The surface we set out to cover, on an HPF/RaiA family ribosome-associated protein from a Chthoniobacterales bacterium, was a stretch of strands and loops where aromatic side chains lay among charged ones.

The target sequence: MRLPVEISYRGVEKTPDIDHLIRSKAARLDRFCDHISRCDVAVEHPNQQQRSGNPFRVRIDVTVPPGHELVADEKQTEHEMHEPLTKIINDAFKTMERQLKDLVERQRHEVKTHAEPRALITKLFSDYGFITDGGGVDIYFHRNAIVNTPFEELKVGMEVRYDQSQGEMGPQASTVHVVSTGGPKL

The starting binder, a 68-residue minibinder: SNLTERQKENLFYRLGMSYLMFKRKYRDTMTEEEFERFWARFDARFYSLLRNGATLEEFRRFFREGLQ

In silico complex, binder last:
């Protein structure tokens, strides 16, 4: 297996069975995408400082060059608190498999066509905004991430390309480039 | 303002991410058409809080209580 998998446990005992399950599921991701550069899996039982019960959480972070970061983040709900950790692991990987499948199909399309990126600015505030990619994922960006256009000239609906970085509350766009401002007038 | 540029950026990041988390929470509870109408009202209220200089604690309360 060529996929570099990093597994972390917080508040959960590492067992051979769970570790093997995760590595087996991670190895299957190669079936969906042959150029994964990073796969991090976090298995957590969140700390007891919250007032309600602390369900298991499984988070999978996958990096696919160039610059794609995919996240599957599964938590037990109150209705699912009796479900085993293995089910949550399986659900997280099913979500990641779906995202990888969608990404690869888009990348295959990109190679076969001249037209490219599918991310649009969908919301603008005074100092930040949101981008929605072709998969329907909303991504935060600060005005300082804009490289090639003044922030004040941005409009909802503009097509962009962006790189991601991980922040404390989730991914954000670290750089944003407006695509083809000198192209067709529409 | 006495906030550094980095502190202001972190504040906007926290507001923006809370907005997206709230959007995702409610998008799964209704049809696309119902969500579009609900979200339009949410956005109007959110912009009002921004214009009135609401604190992060006031935004947190707004996200918790919603448009009930």
């Amino acid at each position: 297996m060529r996929l570099p998998v990093e597994i972390s446990y917080r508040g959960v005992e590492k067992t051979p069975d769970i570790d093997h399950l995760i590595r087996s599921k991670a190895a299957r991701l190669d079936r969906f995408c042959d150029h994964i550069s990073r796969c991090d899996v976090a298995v957590e039982h969140p700390n007891q400082q919250q007032r309600s019960g602390n369900p298991f959480r499984v988070r999978i972070d996958v990096t696919v060059p160039p610059g794609h970061e995919l996240v599957a983040d599964e938590k037990q709900t109150e209705h699912e608190m009796h479900e085993p950790l293995t089910k949550i692991i399986n659900d997280a990987f099913k979500t990641m498999e779906r995202q990888l499948k969608d990404l690869v199909e888009r990348q295959r399309h990109e190679v076969k066509t001249h037209a490219e990126p599918r991310a649009l600015i969908t919301k603008l505030f005074s100092d930040y905004g949101f981008i929605t990619d072709g998969g329907g994922v909303d991504i935060y960006f600060h005005r300082n991430a804009i490289v090639n256009t003044p922030f004040e000239e941005l409009k909802v609906g503009m097509e962009v390309r962006y790189d991601q970085s991980q922040g404390e509350m989730g991914p954000q766009a670290s750089t944003v480039h407006v695509v083809s401002t000198g192209g067709p007038k529409l | 303002s006495n906030l550094t540029e980095r502190q202001k950026e972190n504040l906007f990041y926290r507001l923006g991410m809370s907005y997206l988390m709230f959007k995702r929470k409610y998008r799964d509870t209704m049809t696309e058409e119902e969500f579009e109408r609900f979200w339009a009202r949410f956005d109007a209220r959110f912009y009002s809080l921004l214009r009135n200089g609401a604190t992060l604690e006031e935004f947190r309360r707004f996200f918790r209580e919603g448009l009930q």

Every structure and binding outcome here came from computation, and none from experiment. At the start, the binder's first helix lay across target Y128, F130, Y140 and M169, while its second met K123 and F125. In each round, the replaced residues were the binder's, and the partners they touched were the target's.

## Round 1: positions 14, 33 and 39

The model suggested that R14->M, E33->G and W39->F together raised affinity far above the start. On the first helix, methionine gave up arginine's salt bridge with E168 but stayed against M169. On the second, F39 reached F125, where tryptophan had made no lasting contact, while position 33 remained out of contact.

The whole binder also shifted. Its E9 gained a hydrogen bond to N144 and its L15 settled on Y128, though its L20 left I139 and Y140. Better seating may have outweighed the lost salt bridge, but no single replacement could be credited. This became the current lead.

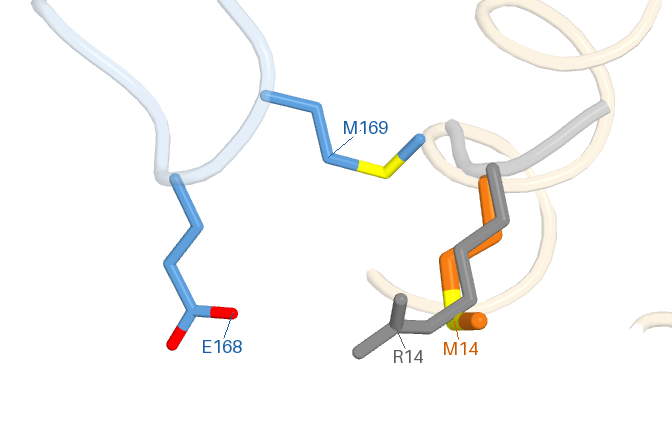
R14->M beside target E168 and M169, with the old side chain gray, the new one orange and target residues blue. These views use one predicted model apiece and draw its polar contacts as dashes; a bond that most other predictions lack is treated as absent in the text.

## Round 2: positions 13, 19 and 36

The binder with Y13->A, Y19->L and E36->T was a far weaker predicted hit than the current lead, with no reliable placement on the target. Y13 had rested against Y140, G167, M169 and Q172 and hydrogen-bonded to the backbone of M169 and G170. Y19 had covered K123, F125 and F130, whereas E36 only grazed K123. Removing both rings from the first helix probably cost too much packing.

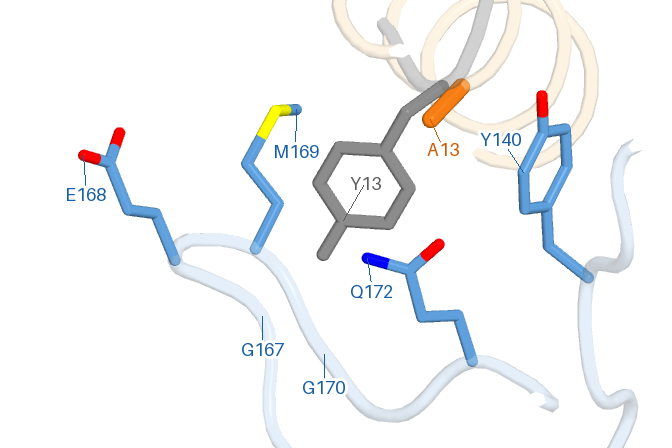
Y13->A laid onto the earlier pose, near target Y140, M169, G170 and Q172.

## Round 3: positions 12, 20 and 39

With F12->L, L20->F and F39->R installed, the binder was expected to be much inferior, and it found no convincing pose. F12 had lain against D127, Y128 and H142, L20 against F130 and D138, and F39 against F125. A bulkier ring at 20 or a charge beside F125 could each have disturbed the fit.

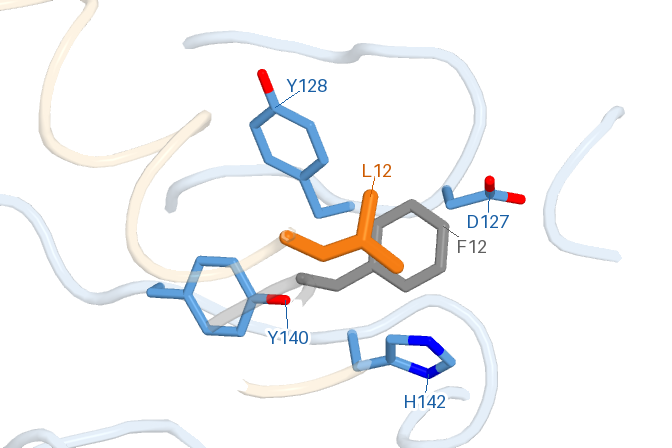
F12->L with target D127, Y128, Y140 and H142.

## Round 4: positions 13, 15 and 19

Y13->M, L15->R and Y19->Q left modelled affinity far lower, and the binder's position became uncertain. Methionine lacked the ring and hydroxyl that Y13 had brought to the region around M169. The other replacements put polar groups where L15 had met Y128 and Y19 had met F125 and F130, plausibly a poor match for those rings.

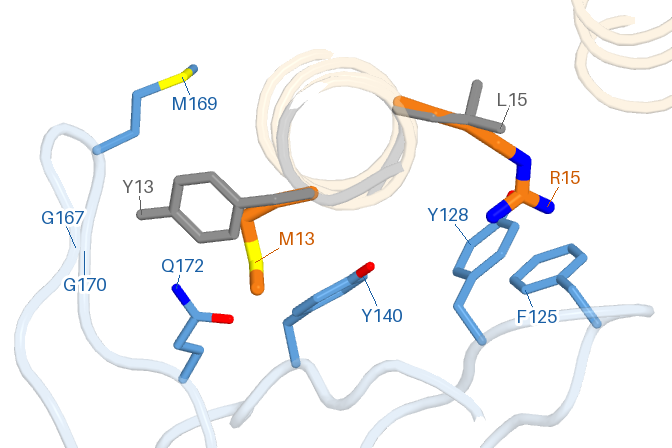
Y13->M and L15->R laid onto the earlier pose, near target Y128, Y140 and M169.

## Round 5: positions 20, 36 and 47

Carrying L20->I, E36->L and Y47->R, the binder was a weaker predicted hit. Isoleucine kept leucine's partners, F130 and D138, and L36 now leaned on K123. On the second helix, Y47 had touched and hydrogen-bonded to D127; arginine formed a salt bridge there and a hydrogen bond to S126.

Binder K23 also paired with D138, but F12 lost its backbone hydrogen bond to Y140, and Y19 left K123. New charge pairs evidently did not guarantee a gain, perhaps because water competes well for exposed charges.

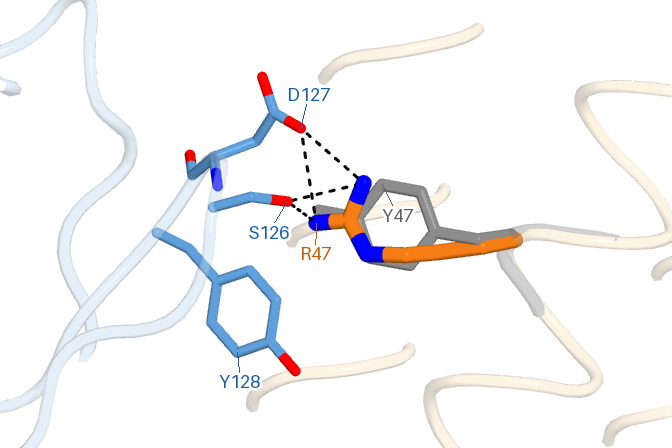
R47 from Y47->R near target S126, D127 and Y128, with the old binder laid onto the new pose.

## Round 6: positions 12, 16 and 19

With F12->Q, G16->W and Y19->L in place, the binder was predicted to be far poorer, and no dependable pose emerged. G16, on the first helix, had just brushed Y128, F130 and Y140, so tryptophan may have had no room. The rings at 12 and 19, which had covered Y128 and F130, disappeared at the same time.

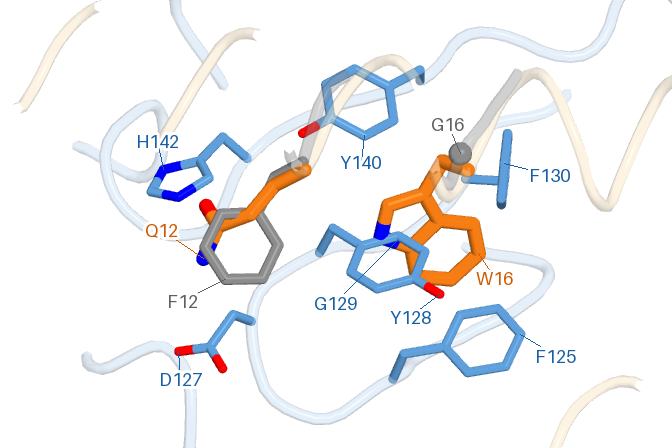
G16->W and F12->Q laid onto the earlier pose, near target Y128, F130 and Y140.

## Round 7: positions 9, 12 and 17

The model suggested that E9->L, F12->Y and M17->V left affinity about where it was. L9 stayed on H142 without the hydrogen bond to N144. Y12 kept D127 and H142 but left Y128, and the shorter V17 no longer reached Y140 or M169. Binder Y13 lost its hydrogen bonds to the backbone of M169 and G170, while R6 paired with E168 and N10 met M169, possibly compensating. The current lead stayed.

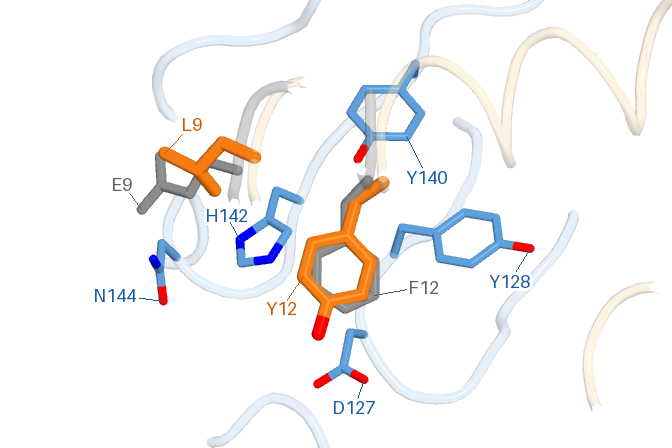
F12->Y and E9->L with target D127, Y128, H142 and N144.

## Round 8: positions 15, 19 and 20

The binder with L15->Q, Y19->S and L20->F was a much weaker hit by prediction, lacking any settled pose. Polar side chains replaced those that had covered Y128, F125 and F130, while position 20 grew beside F130 and D138. Lost hydrophobic packing, crowding or both could have been responsible.

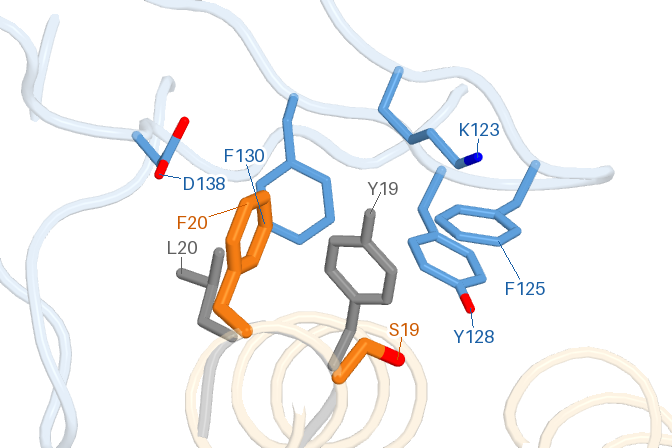
L20->F and Y19->S laid onto the earlier pose, near target F125, F130 and D138.

## Round 9: positions 9, 15 and 16

Given E9->L, L15->S and G16->Y, the binder was expected to prove greatly inferior, and it could not be placed with confidence. Leucine at 9, next to H142, had been tolerated in round 7. Suspicion therefore fell on serine, a small polar substitute against Y128, and on tyrosine in the narrow space beside F130 and Y140.

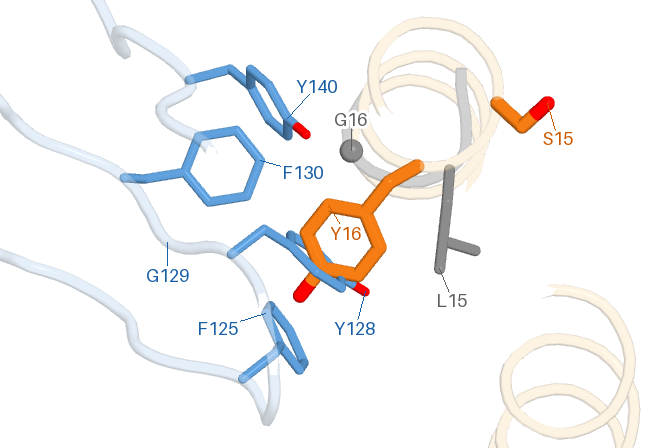
G16->Y and L15->S laid onto the earlier pose, near target Y128, F130 and Y140.

## Round 10: positions 22, 30 and 43

F22->M, M30->L and D43->S raised modelled affinity. Neither position 22, on the first helix, nor 30, in the connecting loop, held the target before or after. On the second helix, serine dropped the hydrogen bond from D43 to Y128, and Y19 also left K123. These contacts did not explain the gain. All three replacements went forward in the new current lead.

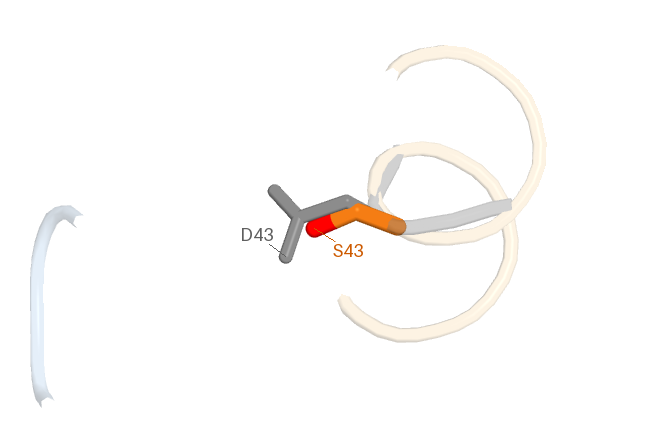
D43->S, with the old binder laid onto the new pose and no target residue near enough to draw.

## Round 11: positions 13, 20 and 47

With Y13->L, L20->K and Y47->F, the predicted hit was far weaker and had no credible pose. Leucine could not offer Y13's hydrogen bonds to the backbone of E168, M169 and G170, nor phenylalanine Y47's bond to D127. Lysine might have paired with D138, but it also brought charge beside F130. The causes could not be separated.

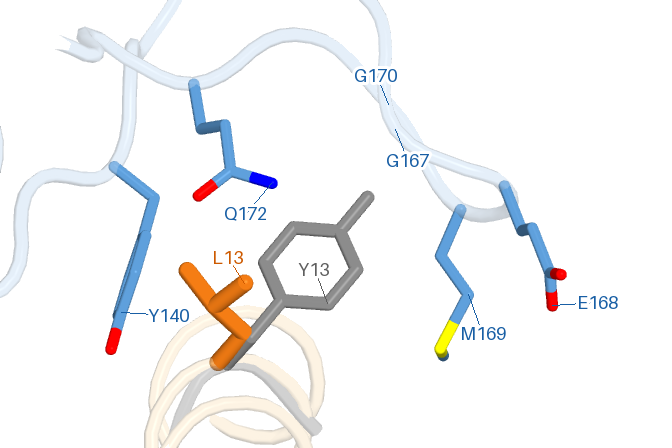
Y13->L laid onto the earlier pose, near target Y140, E168, M169 and G170.

## Round 12: positions 13, 28 and 36

With Y13->W, D28->L and E36->Q installed, the binder was computed to be much inferior, its placement unresolved. Tryptophan was aromatic, but perhaps too broad for tyrosine's place among Y140, M169 and Q172. Glutamine removed the charge behind the salt bridge that E36 made with K123 in the current lead. D28, in the loop, had had no steady partner.

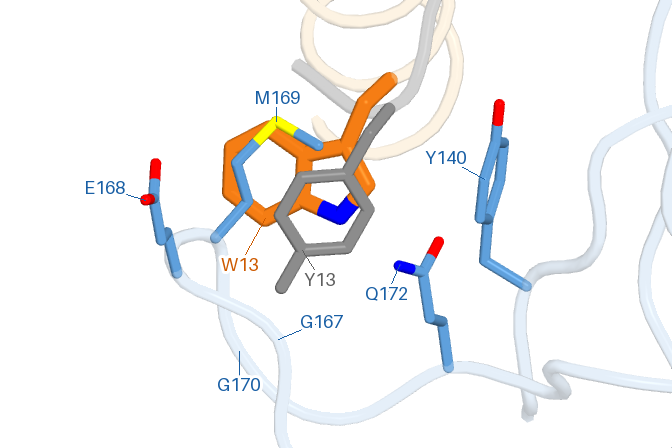
Y13->W with target Y140, M169, G170 and Q172.

## Round 13: positions 9, 36 and 47

The model suggested that E9->M, E36->D and Y47->F lowered affinity. M9 kept H142 but lost the hydrogen bond to N144. The shorter D36 scarcely reached K123, and F47, without a hydroxyl, only skimmed S126 and D127. Binder Y19 regained K123 while F12 left Y128. Since losing the N144 bond had been tolerated earlier, the loosened second helix seemed the likelier cause.

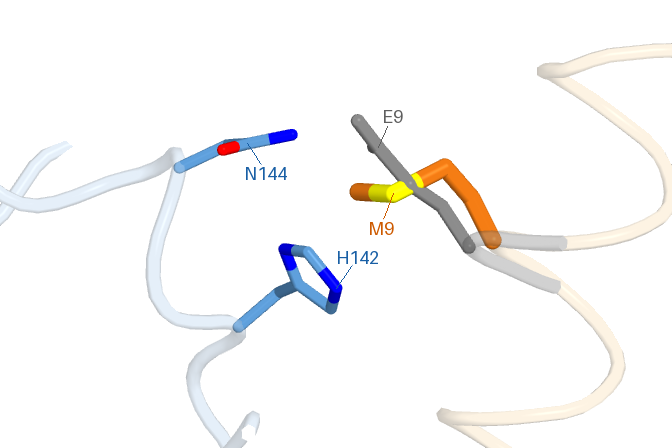
E9->M beside target H142 and N144.

## Round 14: positions 12, 13 and 14

The binder with F12->I, Y13->F and M14->I was a comparable predicted hit to the current lead. I12 kept D127, Y128 and H142, so that position could do without a ring. F13 lost the hydroxyl's hydrogen bonds but retained its own backbone bond to Y140 and still lay against Y140, M169 and Q172.

I14 sat more firmly on M169, which binder M17 left, and binder R6 and N10 engaged E168. With that possible compensation, the ring at 13 seemed to matter more than its hydroxyl. These replacements were not kept.

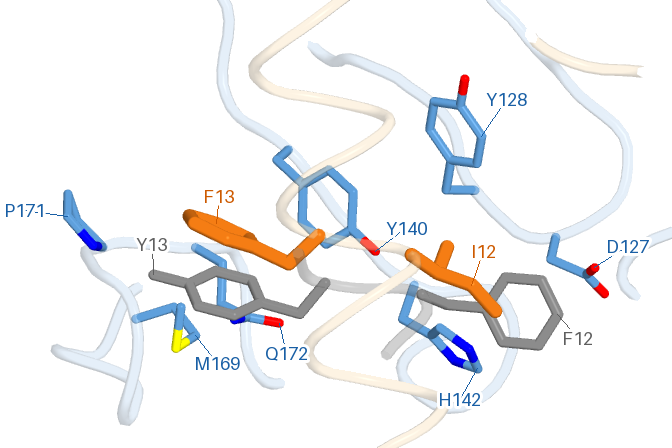
Y13->F and F12->I with target Y128, Y140, H142 and M169.

## Round 15: positions 9, 20 and 39

With E9->Y, L20->A and F39->M installed, the binder was predicted to prove far inferior, although it still had a pose. Y9 kept H142, reached P66 and G67, and traded the N144 hydrogen bond for one to Q172. However, A20 touched only F130, M39 let go of F125, and binder F12 left Y128. Extra contacts at the edge apparently could not repay the lost packing.

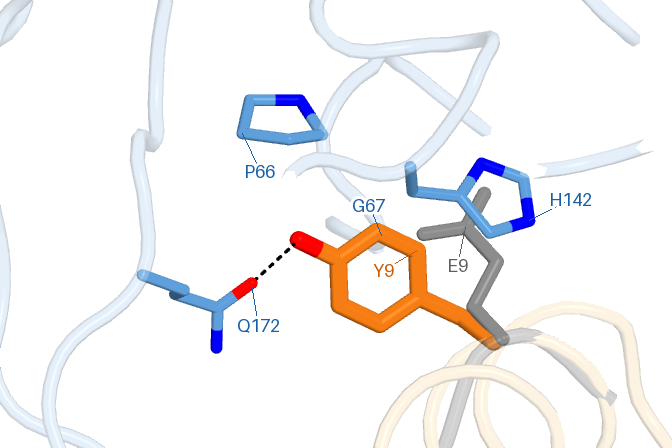
Y9 from E9->Y near target P66, G67, H142 and Q172, with the old binder laid onto the new pose.

## What this target asked of a binder

The best design came from round 10 and carried R14->M, F22->M, M30->L, E33->G, W39->F and D43->S. Its modelled interface was confident, and its predicted binding far exceeded that of the start.

The final sequence: SNLTERQKENLFYMLGMSYLMMKRKYRDTLTEGEFERFFARFSARFYSLLRNGATLEEFRRFFREGLQ

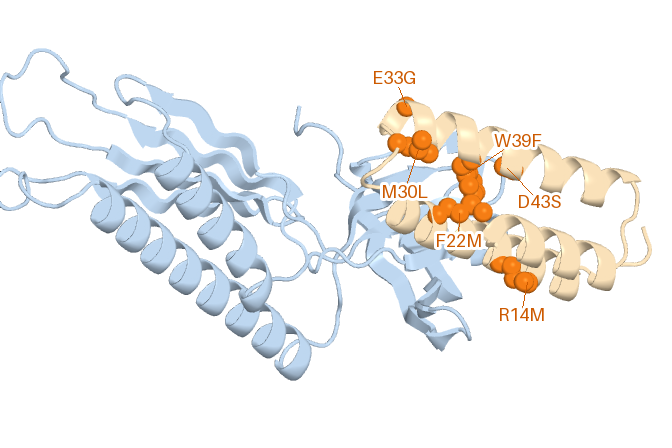
The final complex, with the target pale blue, the binder pale orange and side chains that differ from the start as orange spheres.

Because replacements came in groups, each preference remained an inference. On the binder's first helix, the predictions favored tyrosine or phenylalanine at 13 against target Y140 and M169, leucine at 15 on Y128, tyrosine at 19 over F125 and F130, and leucine at 20 beside F130 and D138. Glycine at 16 probably let that helix sit close. Positions 9, 12, 14 and 17 were more forgiving, accepting some other, largely hydrophobic side chains.

On the second helix, the predictions favored phenylalanine at 39 against target F125, glutamate at 36 to reach K123, and tyrosine at 47 to hydrogen-bond with D127. They argued against bulk at 16, polar residues at 15 or 19, non-aromatic or oversized residues at 13, and trading packing on the target's aromatic rings for extra contacts at the rim.